Editing a helical minibinder against ComR

The binder covered a mostly helical surface of ComR, an HTH-type transcriptional repressor from Actinomycetes. Aliphatic and aromatic side chains lined this surface, with charged residues and short loops around them. All structures and binding outcomes here came from computation, and none was measured.

Target sequence: MLPRPPTFATVGRMARPRTFDEEAILDRAMILFWRKGYEATAMSDLVAELGLGRGSIYAAFGDKHQLFIRALGRYLDHQTRLLGTALDDEGPALAQLRDVLGRLLAADAASGTAGCFSVNSIAELLPHDEEVAKLARRNLRYAEEAFTAQLERASRDGELAPAITPREGARLLLNLVQGLQIMRKVDPDPARAAACLDSTFALLGRPPGAAATPDDGPAMASAALSGGPATRPR

Starting binder, 75 residues: RRRRKREVLEIWMWFIRMLIYYREMMIRELKEALKRDDDDDEEIRREIRELEREIKFLERELEELEKELRELEKE

In silico complex, binder last:
Amino acid sequence: MLPRPPTFATVGRMARPRTFDEEAILDRAMILFWRKGYEATAMSDLVAELGLGRGSIYAAFGDKHQLFIRALGRYLDHQTRLLGTALDDEGPALAQLRDVLGRLLAADAASGTAGCFSVNSIAELLPHDEEVAKLARRNLRYAEEAFTAQLERASRDGELAPAITPREGARLLLNLVQGLQIMRKVDPDPARAAACLDSTFALLGRPPGAAATPDDGPAMASAALSGGPATRPR
Amino acid sequence: RRRRKREVLEIWMWFIRMLIYYREMMIRELKEALKRDDDDDEEIRREIRELEREIKFLERELEELEKELRELEKE
């Protein structure tokens, strides 16, 4: 049997050991903020959910905003670490990227219309919350670089459609994923997101059926050939 | 790498735990709504049952990841 997540203790049951697990508390706070949003979450809601007195929360995490920034930062750390560790240096580059994005979207789809915590936070608090903006910009820059690196490998391995530059493909994917997370709030059907990803990756991939006149050896597409650019449009 | 595989498993387990926590919170909210004797009682009960089924599915996914992690640690 899997261990259950820590249960929240009532105020009258605050006899837990001094080894108070800050990460577990951040996780529970994150869920509350994810569910209710930042502005709508009161400190009394946090006291009730976390099983900690107001003073204990302030001592460990600071005010509501500081707690929220810590929770959002923790969520974003897990996302960036996933991208950095799940995308291998070898193997089918596009399929790996499709799989990671599909798994992230499928996991968030299980929350129904709740959407993604980081996308929801961006929509609620930006552009006015500078600390959220700093976290979001850092996360999006990292994701763009990770996607770019993967698409550069796809290009070197002949997987990527010649008309697509890795950087532009990465930006397309980044925006697509954010949009899918927003649209899940309207239509949470996971098949919709999966079909969108499948179509997008089909467009990113090198077209099949691009049969050309057979050429011998590495000189098959010299610059002097009539028939256009080095890309497939022959 | 073995270290990268361990980290990936731990991160996915964390995400699955977050999804379980989210559903537990939803269930608590729905149970509180039932106490108000709302006209939507049967719809609310149906939603709770669906969330409970989803938690069971996620718990099984978590168990499978824990098994993978234990097997990785044996190596």

The binder had two helices, and the first lay along the target. Its N-terminal end met target Thr85, its middle faced target His78 and Ile31, and its later turns reached target Arg35. Each variant was made from, and compared with, the best design so far, called the reference. At first this was the starting binder.

1. Val8Leu + Met18Ala + Tyr22Ser + Glu63Ile was predicted to leave binding about as it was. Binder Leu8 touched target Thr85 and Ala86, as valine had. Ala18 kept target Ile31 but no longer reached Asp27 or Met30. Ser22 only grazed a patch where tyrosine had rested against target Ile31, Trp34, Arg35 and Ala114, and position 63 stayed clear of the target. Binder Tyr21 gained a hydrogen bond to target Glu49, while Ile11, Trp12 and Phe15 each lost a contact. The contacts do not explain why so much lost packing cost so little. The reference was unchanged.

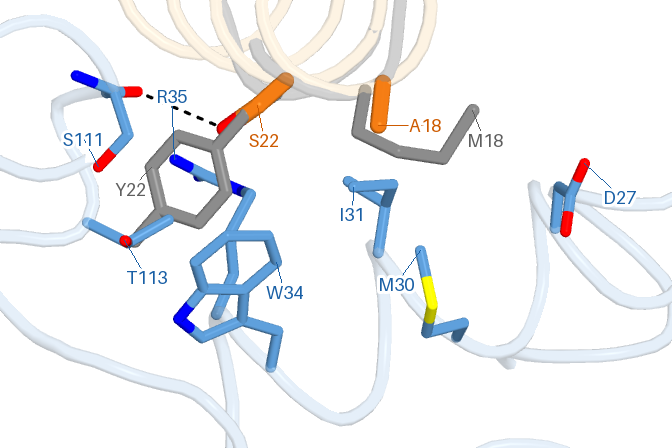
Tyr22Ser and Met18Ala near target Met30, Ile31, Trp34 and Arg35, with old side chains in gray, new ones in orange and target residues in blue. In every panel, a dashed line is a polar contact in that particular model; the text follows the consensus of the predictions, so the two can differ.

2. As far as predicted binding went, Glu7Thr + Phe15Met + Ile55Ala + Glu59Phe was detrimental. Binder Thr7 still touched target Thr85 but could not keep the glutamate's salt bridge to Arg81. Phe15 had nestled among target Tyr75, His78, Gln79 and Leu104, whereas methionine reached only Leu104. Neither new residue in the second helix made steady contact. The binder shifted, and its Trp12 left target Leu104. Losing the ring or the charge pair could account for the result, but the edits were not separated. None was kept.

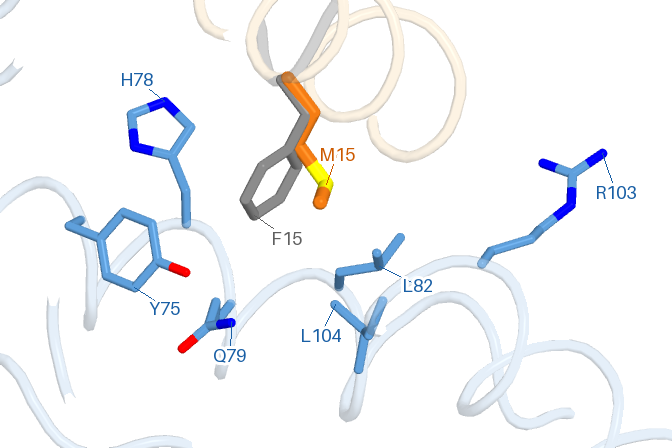
Phe15Met among target Tyr75, His78, Gln79 and Leu104.

3. As a result of Tyr21Gly, predicted affinity was gained. In the binder's first helix, Tyr21 had leaned against target Pro5 and Ile31, and glycine hardly reached Ile31. Glycine usually destabilizes a helix, and no new contact explained the gain. One possibility is that removing the side chain let the helix sit more comfortably over target Ile31. This variant became the reference.

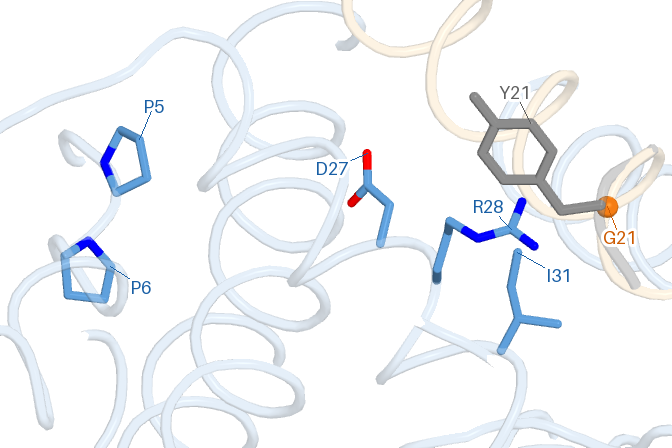
Tyr21Gly beside target Pro5, Arg28 and Ile31.

4. Trp14Ile + Met18Phe weakened predicted binding severely. Binder Trp14 had hydrogen-bonded to target Asp27 and lain against Met30, Tyr75 and His78. One turn along, binder Met18 had covered target Asp27, Met30 and Ile31. The variant could not be placed reliably, so its contacts are unknown. Isoleucine lacks tryptophan's broad ring and hydrogen-bond donor, and phenylalanine is bulkier and stiffer than methionine, so either edit might have spoiled the fit. The reference stood.

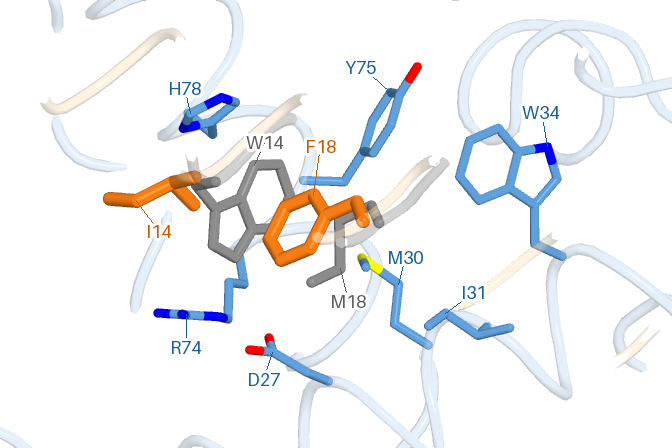
Trp14Ile and Met18Phe with target Asp27, Met30, Ile31, Tyr75 and His78.

5. For binding to the target, Arg4Asn + Glu7Gly + Arg23Thr + Glu29Leu was computed to be highly detrimental. In the reference, binder Arg4 had formed a salt bridge with target Asp88, and binder Glu29 another with target Arg35. Both disappeared: Asn4 merely brushed target Thr85, and Leu29 met Arg35 without a complementary charge. Gly7 gave up target Thr85, and Thr23 gave up Ala110. Binder Leu58 picked up Ala110, but Tyr22 and Met26 each lost a contact. Weakening both ends of the helix at once probably mattered, though no single edit can be blamed. All four were dropped.

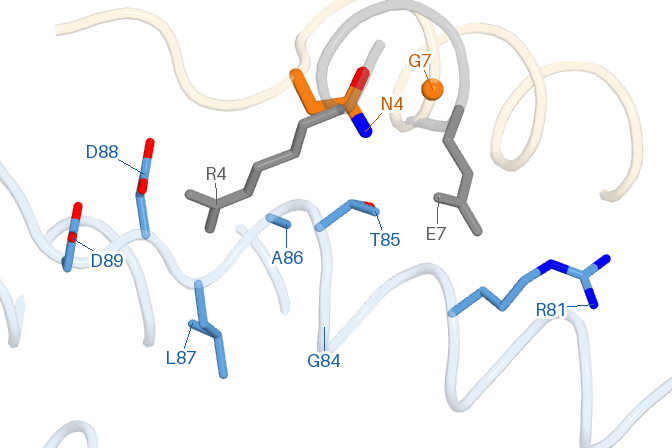
Arg4Asn and Glu7Gly near target Arg81, Thr85 and Asp88.

6. With Asp39Gly + Lys74Ala, predicted affinity was neither clearly gained nor lost. Binder position 39 lay in the connecting loop and position 74 near the end of the second helix. Neither made steady contact with the target before or after, which fits the lack of effect. The reference stayed the same.

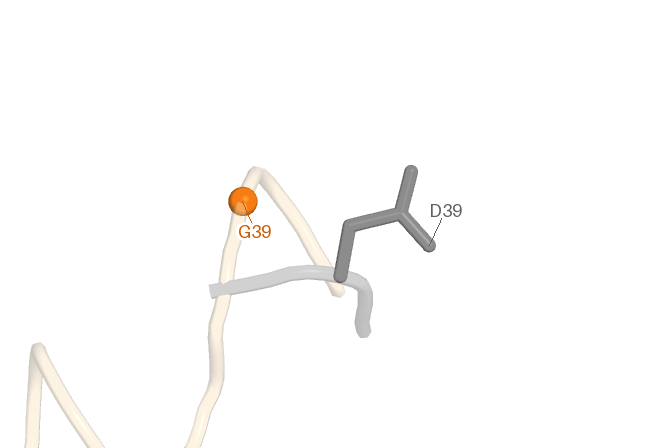
Asp39Gly, with the old binder laid onto the new pose and no target residue near enough to draw.

7. What Phe15Thr did to predicted binding was weaken it. The binder's phenyl ring had filled a space against target Tyr75, His78 and Gln79, while threonine only skimmed Ala107. Binder Trp12 and Leu19 found new contacts with target Ala107 and Ser111, respectively, and Val8 lost Ala86. This lone edit, together with the methionine of variant 2, suggests that the space suits a large aromatic side chain. Phe15 was retained.

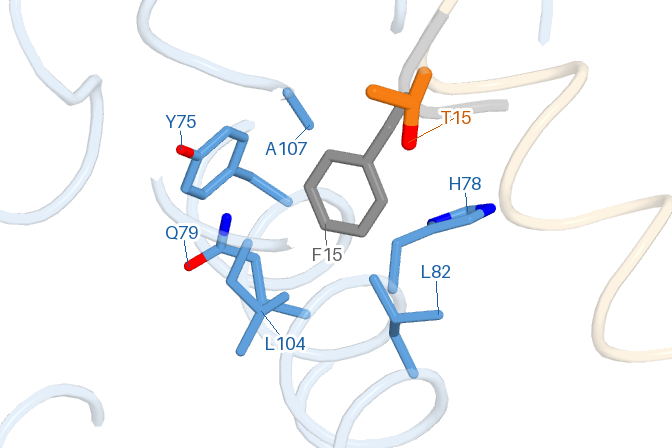
Phe15Thr beside target Tyr75, His78, Gln79 and Ala107.

8. As far as modelled binding went, Met26Ala was roughly neutral. Binder Met26 had rested on target Arg35 and Ser111. Alanine made only glancing contact with Arg35, and the binder's position shifted. Packing against a flexible arginine and a loop serine apparently added little, or the shift made up for it. The edit was not carried forward.

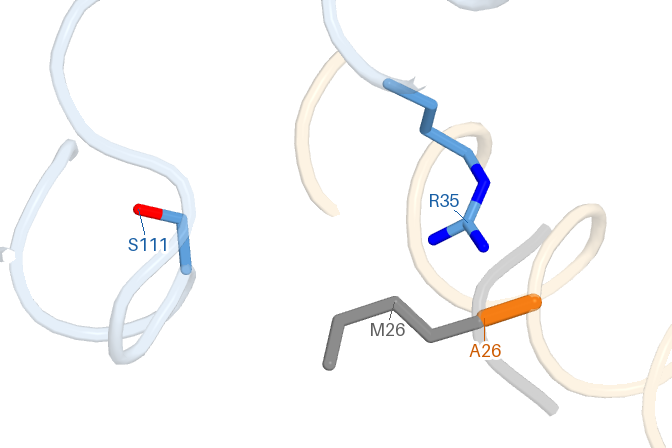
Met26Ala next to target Arg35 and Ser111.

9. As a result of Gly21Pro, predicted affinity was lost. Proline pressed against target Ile31, which glycine had hardly reached, and binder Met25 lost its contact with target Glu49. Proline has no backbone NH to continue a helix's hydrogen bonding, so it may have distorted the helix as well as crowding Ile31. The reference kept Gly21.

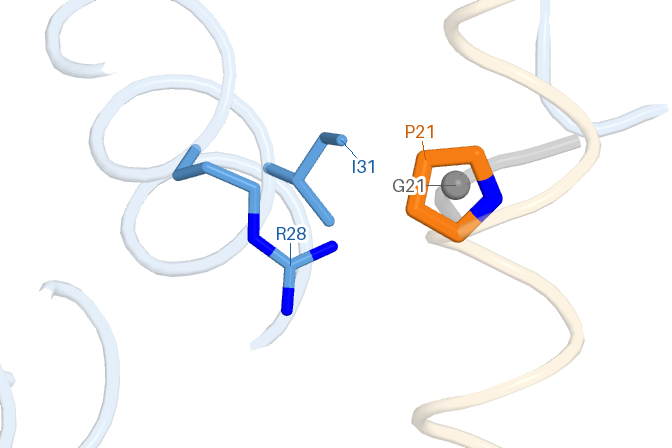
Gly21Pro facing target Arg28 and Ile31.

10. Arg23Ser + Met25Leu was predicted to strengthen binding. Binder Arg23 had touched target Ala110, whereas serine made no lasting contact. Leu25 kept methionine's contacts with target Ile31, Leu32 and Arg35 but not with Glu49. Binder Arg4 gained a hydrogen bond to the backbone of target Gly84, and Tyr22 lost contact with Ile31. Leucine's compact, branched shape may suit the hydrophobic Ile31 and Leu32, although neither edit was tried alone. Both passed into the new reference.

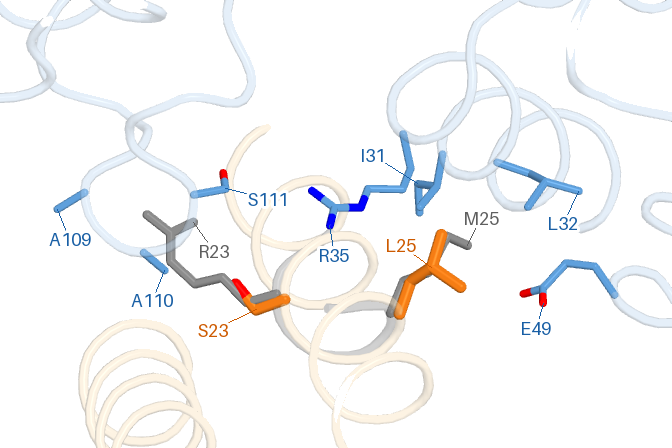
Met25Leu and Arg23Ser with target Ile31, Leu32, Arg35 and Ala110.

11. In terms of predicted binding, Gly21Ser + Glu54Phe was detrimental. Binder Ser21 came up against target Ile31. In the second helix, Glu54 had touched target Ala109 and Ala110, and phenylalanine touched Ala110 and Ser111 instead. Binder Arg4 regained its salt bridge to target Asp88 and Tyr22 its contact with Ile31, without rescuing the result. Like tyrosine and proline, serine at 21 contacted Ile31 and fared worse than glycine, which hints at crowding, though Phe54 may have been responsible here. Neither edit was kept.

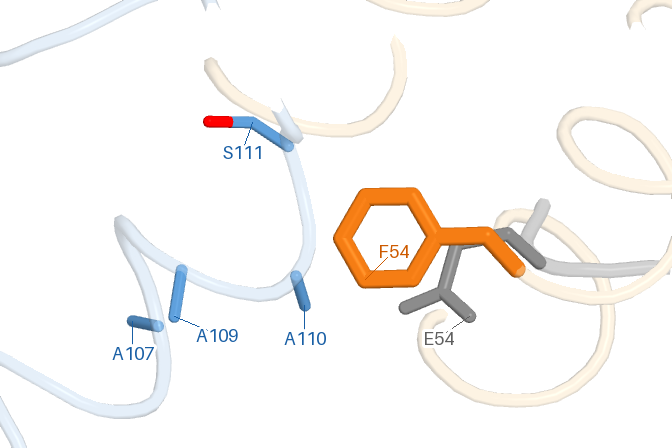
Glu54Phe near target Ala109, Ala110 and Ser111.

12. With Ser23Tyr, affinity was expected to be neither appreciably gained nor lost. Where binder Ser23 had stood free, tyrosine hydrogen-bonded to the backbone of target Ala110 and lay against Ser111. Elsewhere, binder Arg4 lost its bond to target Gly84, Trp12 left Leu104 and Leu19 left Ala107. The gains at the target's loop may simply have been cancelled by these losses. Ser23 remained in the reference.

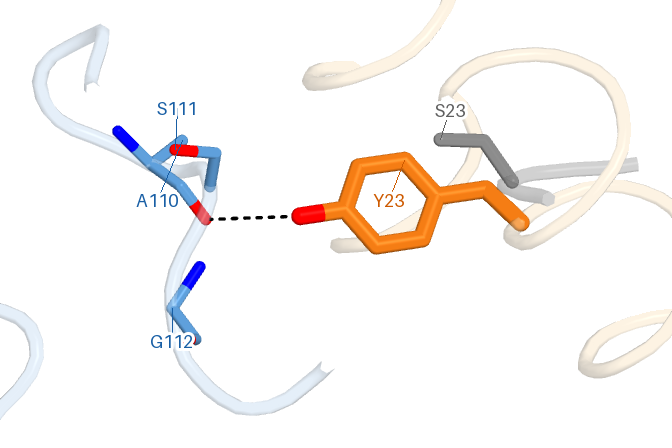
Ser23Tyr alongside target Ala110, Ser111 and Gly112.

13. What Leu19Ile + Tyr22Ala did to predicted binding was weaken it sharply. Binder Leu19 had touched target Trp34 and Ala107, and isoleucine traded Trp34 for Ala110 and Ser111. Binder Tyr22 had covered target Trp34, Arg35, Ser111 and Ala114 and hydrogen-bonded to Arg35, while alanine only grazed Ile31 and Arg35. Both positions thus let go of Trp34. Since serine at 22 was tolerated in variant 1, with Leu19 present and different neighbors, the combined loss is a likelier explanation than the missing tyrosine alone. The reference was unchanged.

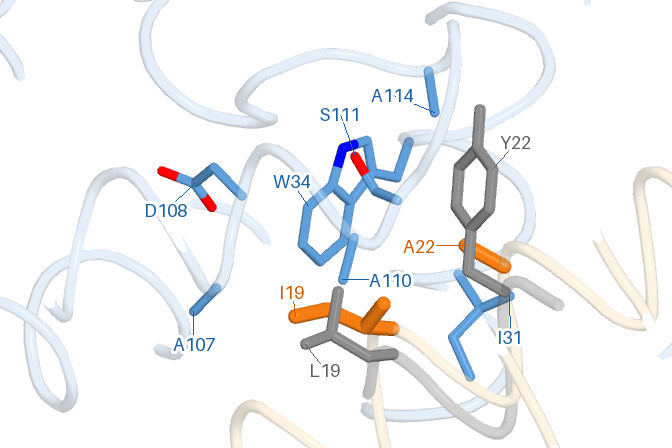
Leu19Ile and Tyr22Ala around target Ile31, Trp34, Ala107 and Ser111.

14. As far as binding the target went, Met18Asn + Tyr22Phe was predicted to be detrimental. Binder Asn18 reached the same target residues as methionine: Asp27, Met30 and Ile31. Phe22 preserved the ring's contacts and added Ile31, but had no hydroxyl to bond with target Arg35. Binder Arg4 also lost its bond to target Gly84. Variant 1 had managed without either Met18 or the tyrosine, so placing a polar amide against hydrophobic Met30 and Ile31 is a plausible but unproven cause. Both edits were discarded.

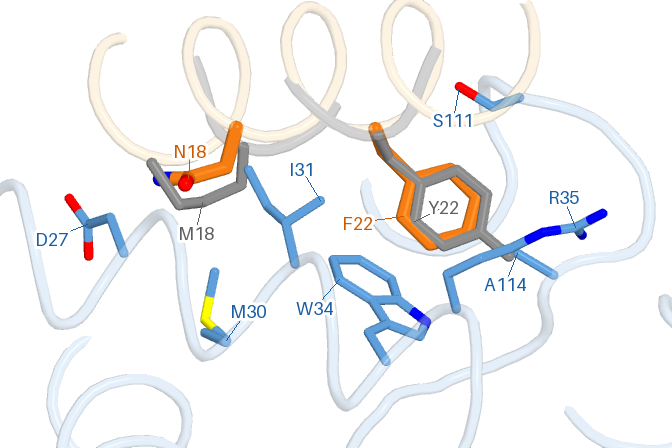
Tyr22Phe and Met18Asn with target Asp27, Met30, Ile31, Trp34 and Arg35.

15. As a result of Arg4Lys + Val8Thr + Ile16Thr + Asp39Gly, predicted affinity was gained. Binder Lys4 still touched target Thr85 but lacked arginine's hydrogen bonds to the backbone of Gly84, Thr85 and Leu87. Binder Val8 had simply rested on target Thr85 and Ala86. Threonine, similar in shape but carrying a hydroxyl, kept Ala86 and hydrogen-bonded to both the backbone and side chain of Thr85. Positions 16 and 39 stayed off the target. The Thr8 bonds are an appealing explanation, but that edit was never isolated. All four edits entered the reference.

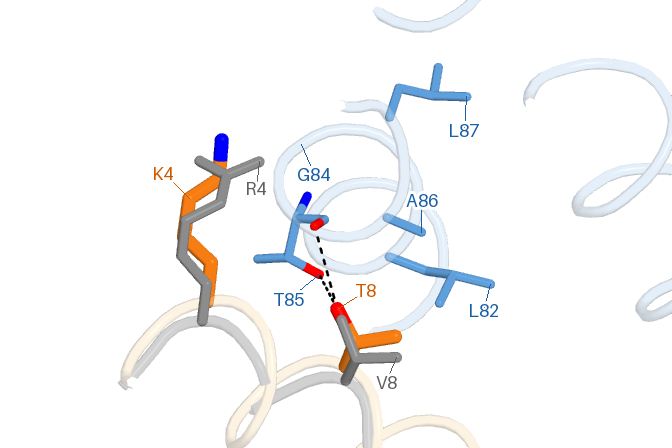
Arg4Lys and Val8Thr beside target Gly84, Thr85, Ala86 and Leu87.

16. Met18Leu + Leu51Ile left predicted binding essentially as it was. Binder Leu18 kept target Asp27, Met30 and Ile31 and also reached Trp34. In the second helix, Ile51 touched target Ala110, where leucine had made no steady contact. One hydrophobic residue seemed to serve about as well as another, despite the added contacts. The reference was retained.

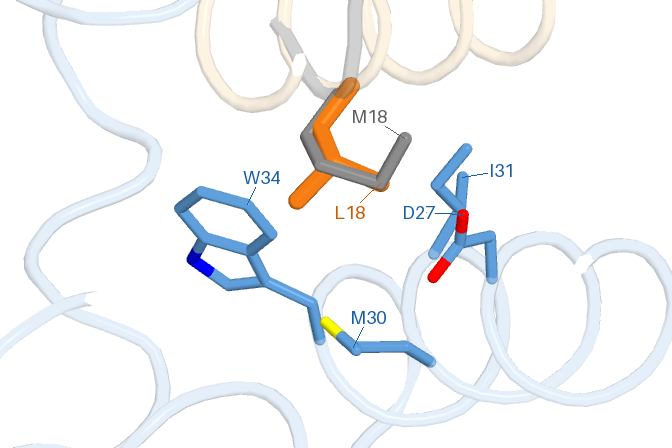
Met18Leu among target Asp27, Met30, Ile31 and Trp34.

The best design overall was variant 15, which carried Arg4Lys + Val8Thr + Ile16Thr + Tyr21Gly + Arg23Ser + Met25Leu + Asp39Gly. Its interface was modelled with confidence, and its predicted binding was far better than that of the starting binder.

Final sequence: RRRKKRETLEIWMWFTRMLIGYSELMIRELKEALKRDDGDDEEIRREIRELEREIKFLERELEELEKELRELEKE

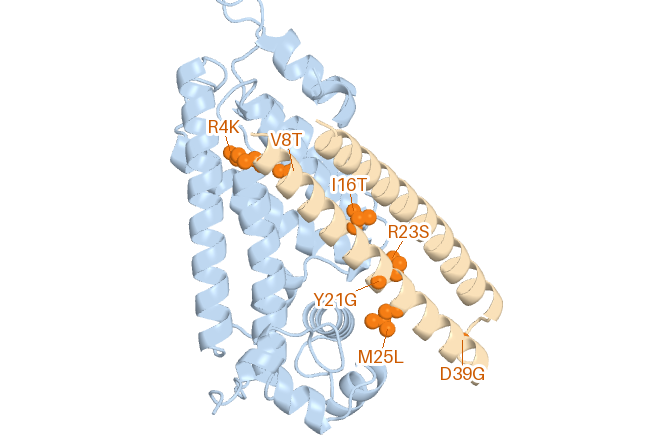
The final complex, with the target in pale blue, the binder in pale orange and side chains that differ from the start as orange spheres.

On this target, the predictions favored a first helix with a hydrophobic, aromatic center. The clearest single-edit evidence supported binder Phe15 against target Tyr75, His78 and Gln79, and glycine at binder position 21 beside target Ile31. Combined edits supported keeping Trp14 by target Asp27, methionine or leucine at 18 over target Met30 and Ile31, and Leu19 with Tyr22 against target Trp34. Binder Ile11 and Trp12 covered target Leu82 in the final model but were never varied.

Toward the ends of that helix, the favored design placed Thr8 where it could hydrogen-bond to target Thr85, and Leu25 against target Ile31 and Leu32. Binder Glu7, Arg28 and Glu29 paired with target Arg81, Glu49 and Arg35, respectively, although none of these salt bridges was tested alone. Binder positions 23, 26, 39 and 74 tolerated change. The predictions argued against shrinking Phe15, putting proline or a bulky residue at 21, replacing Trp14 while enlarging position 18, uncovering target Trp34, and stripping charged partners from both ends of the helix at once.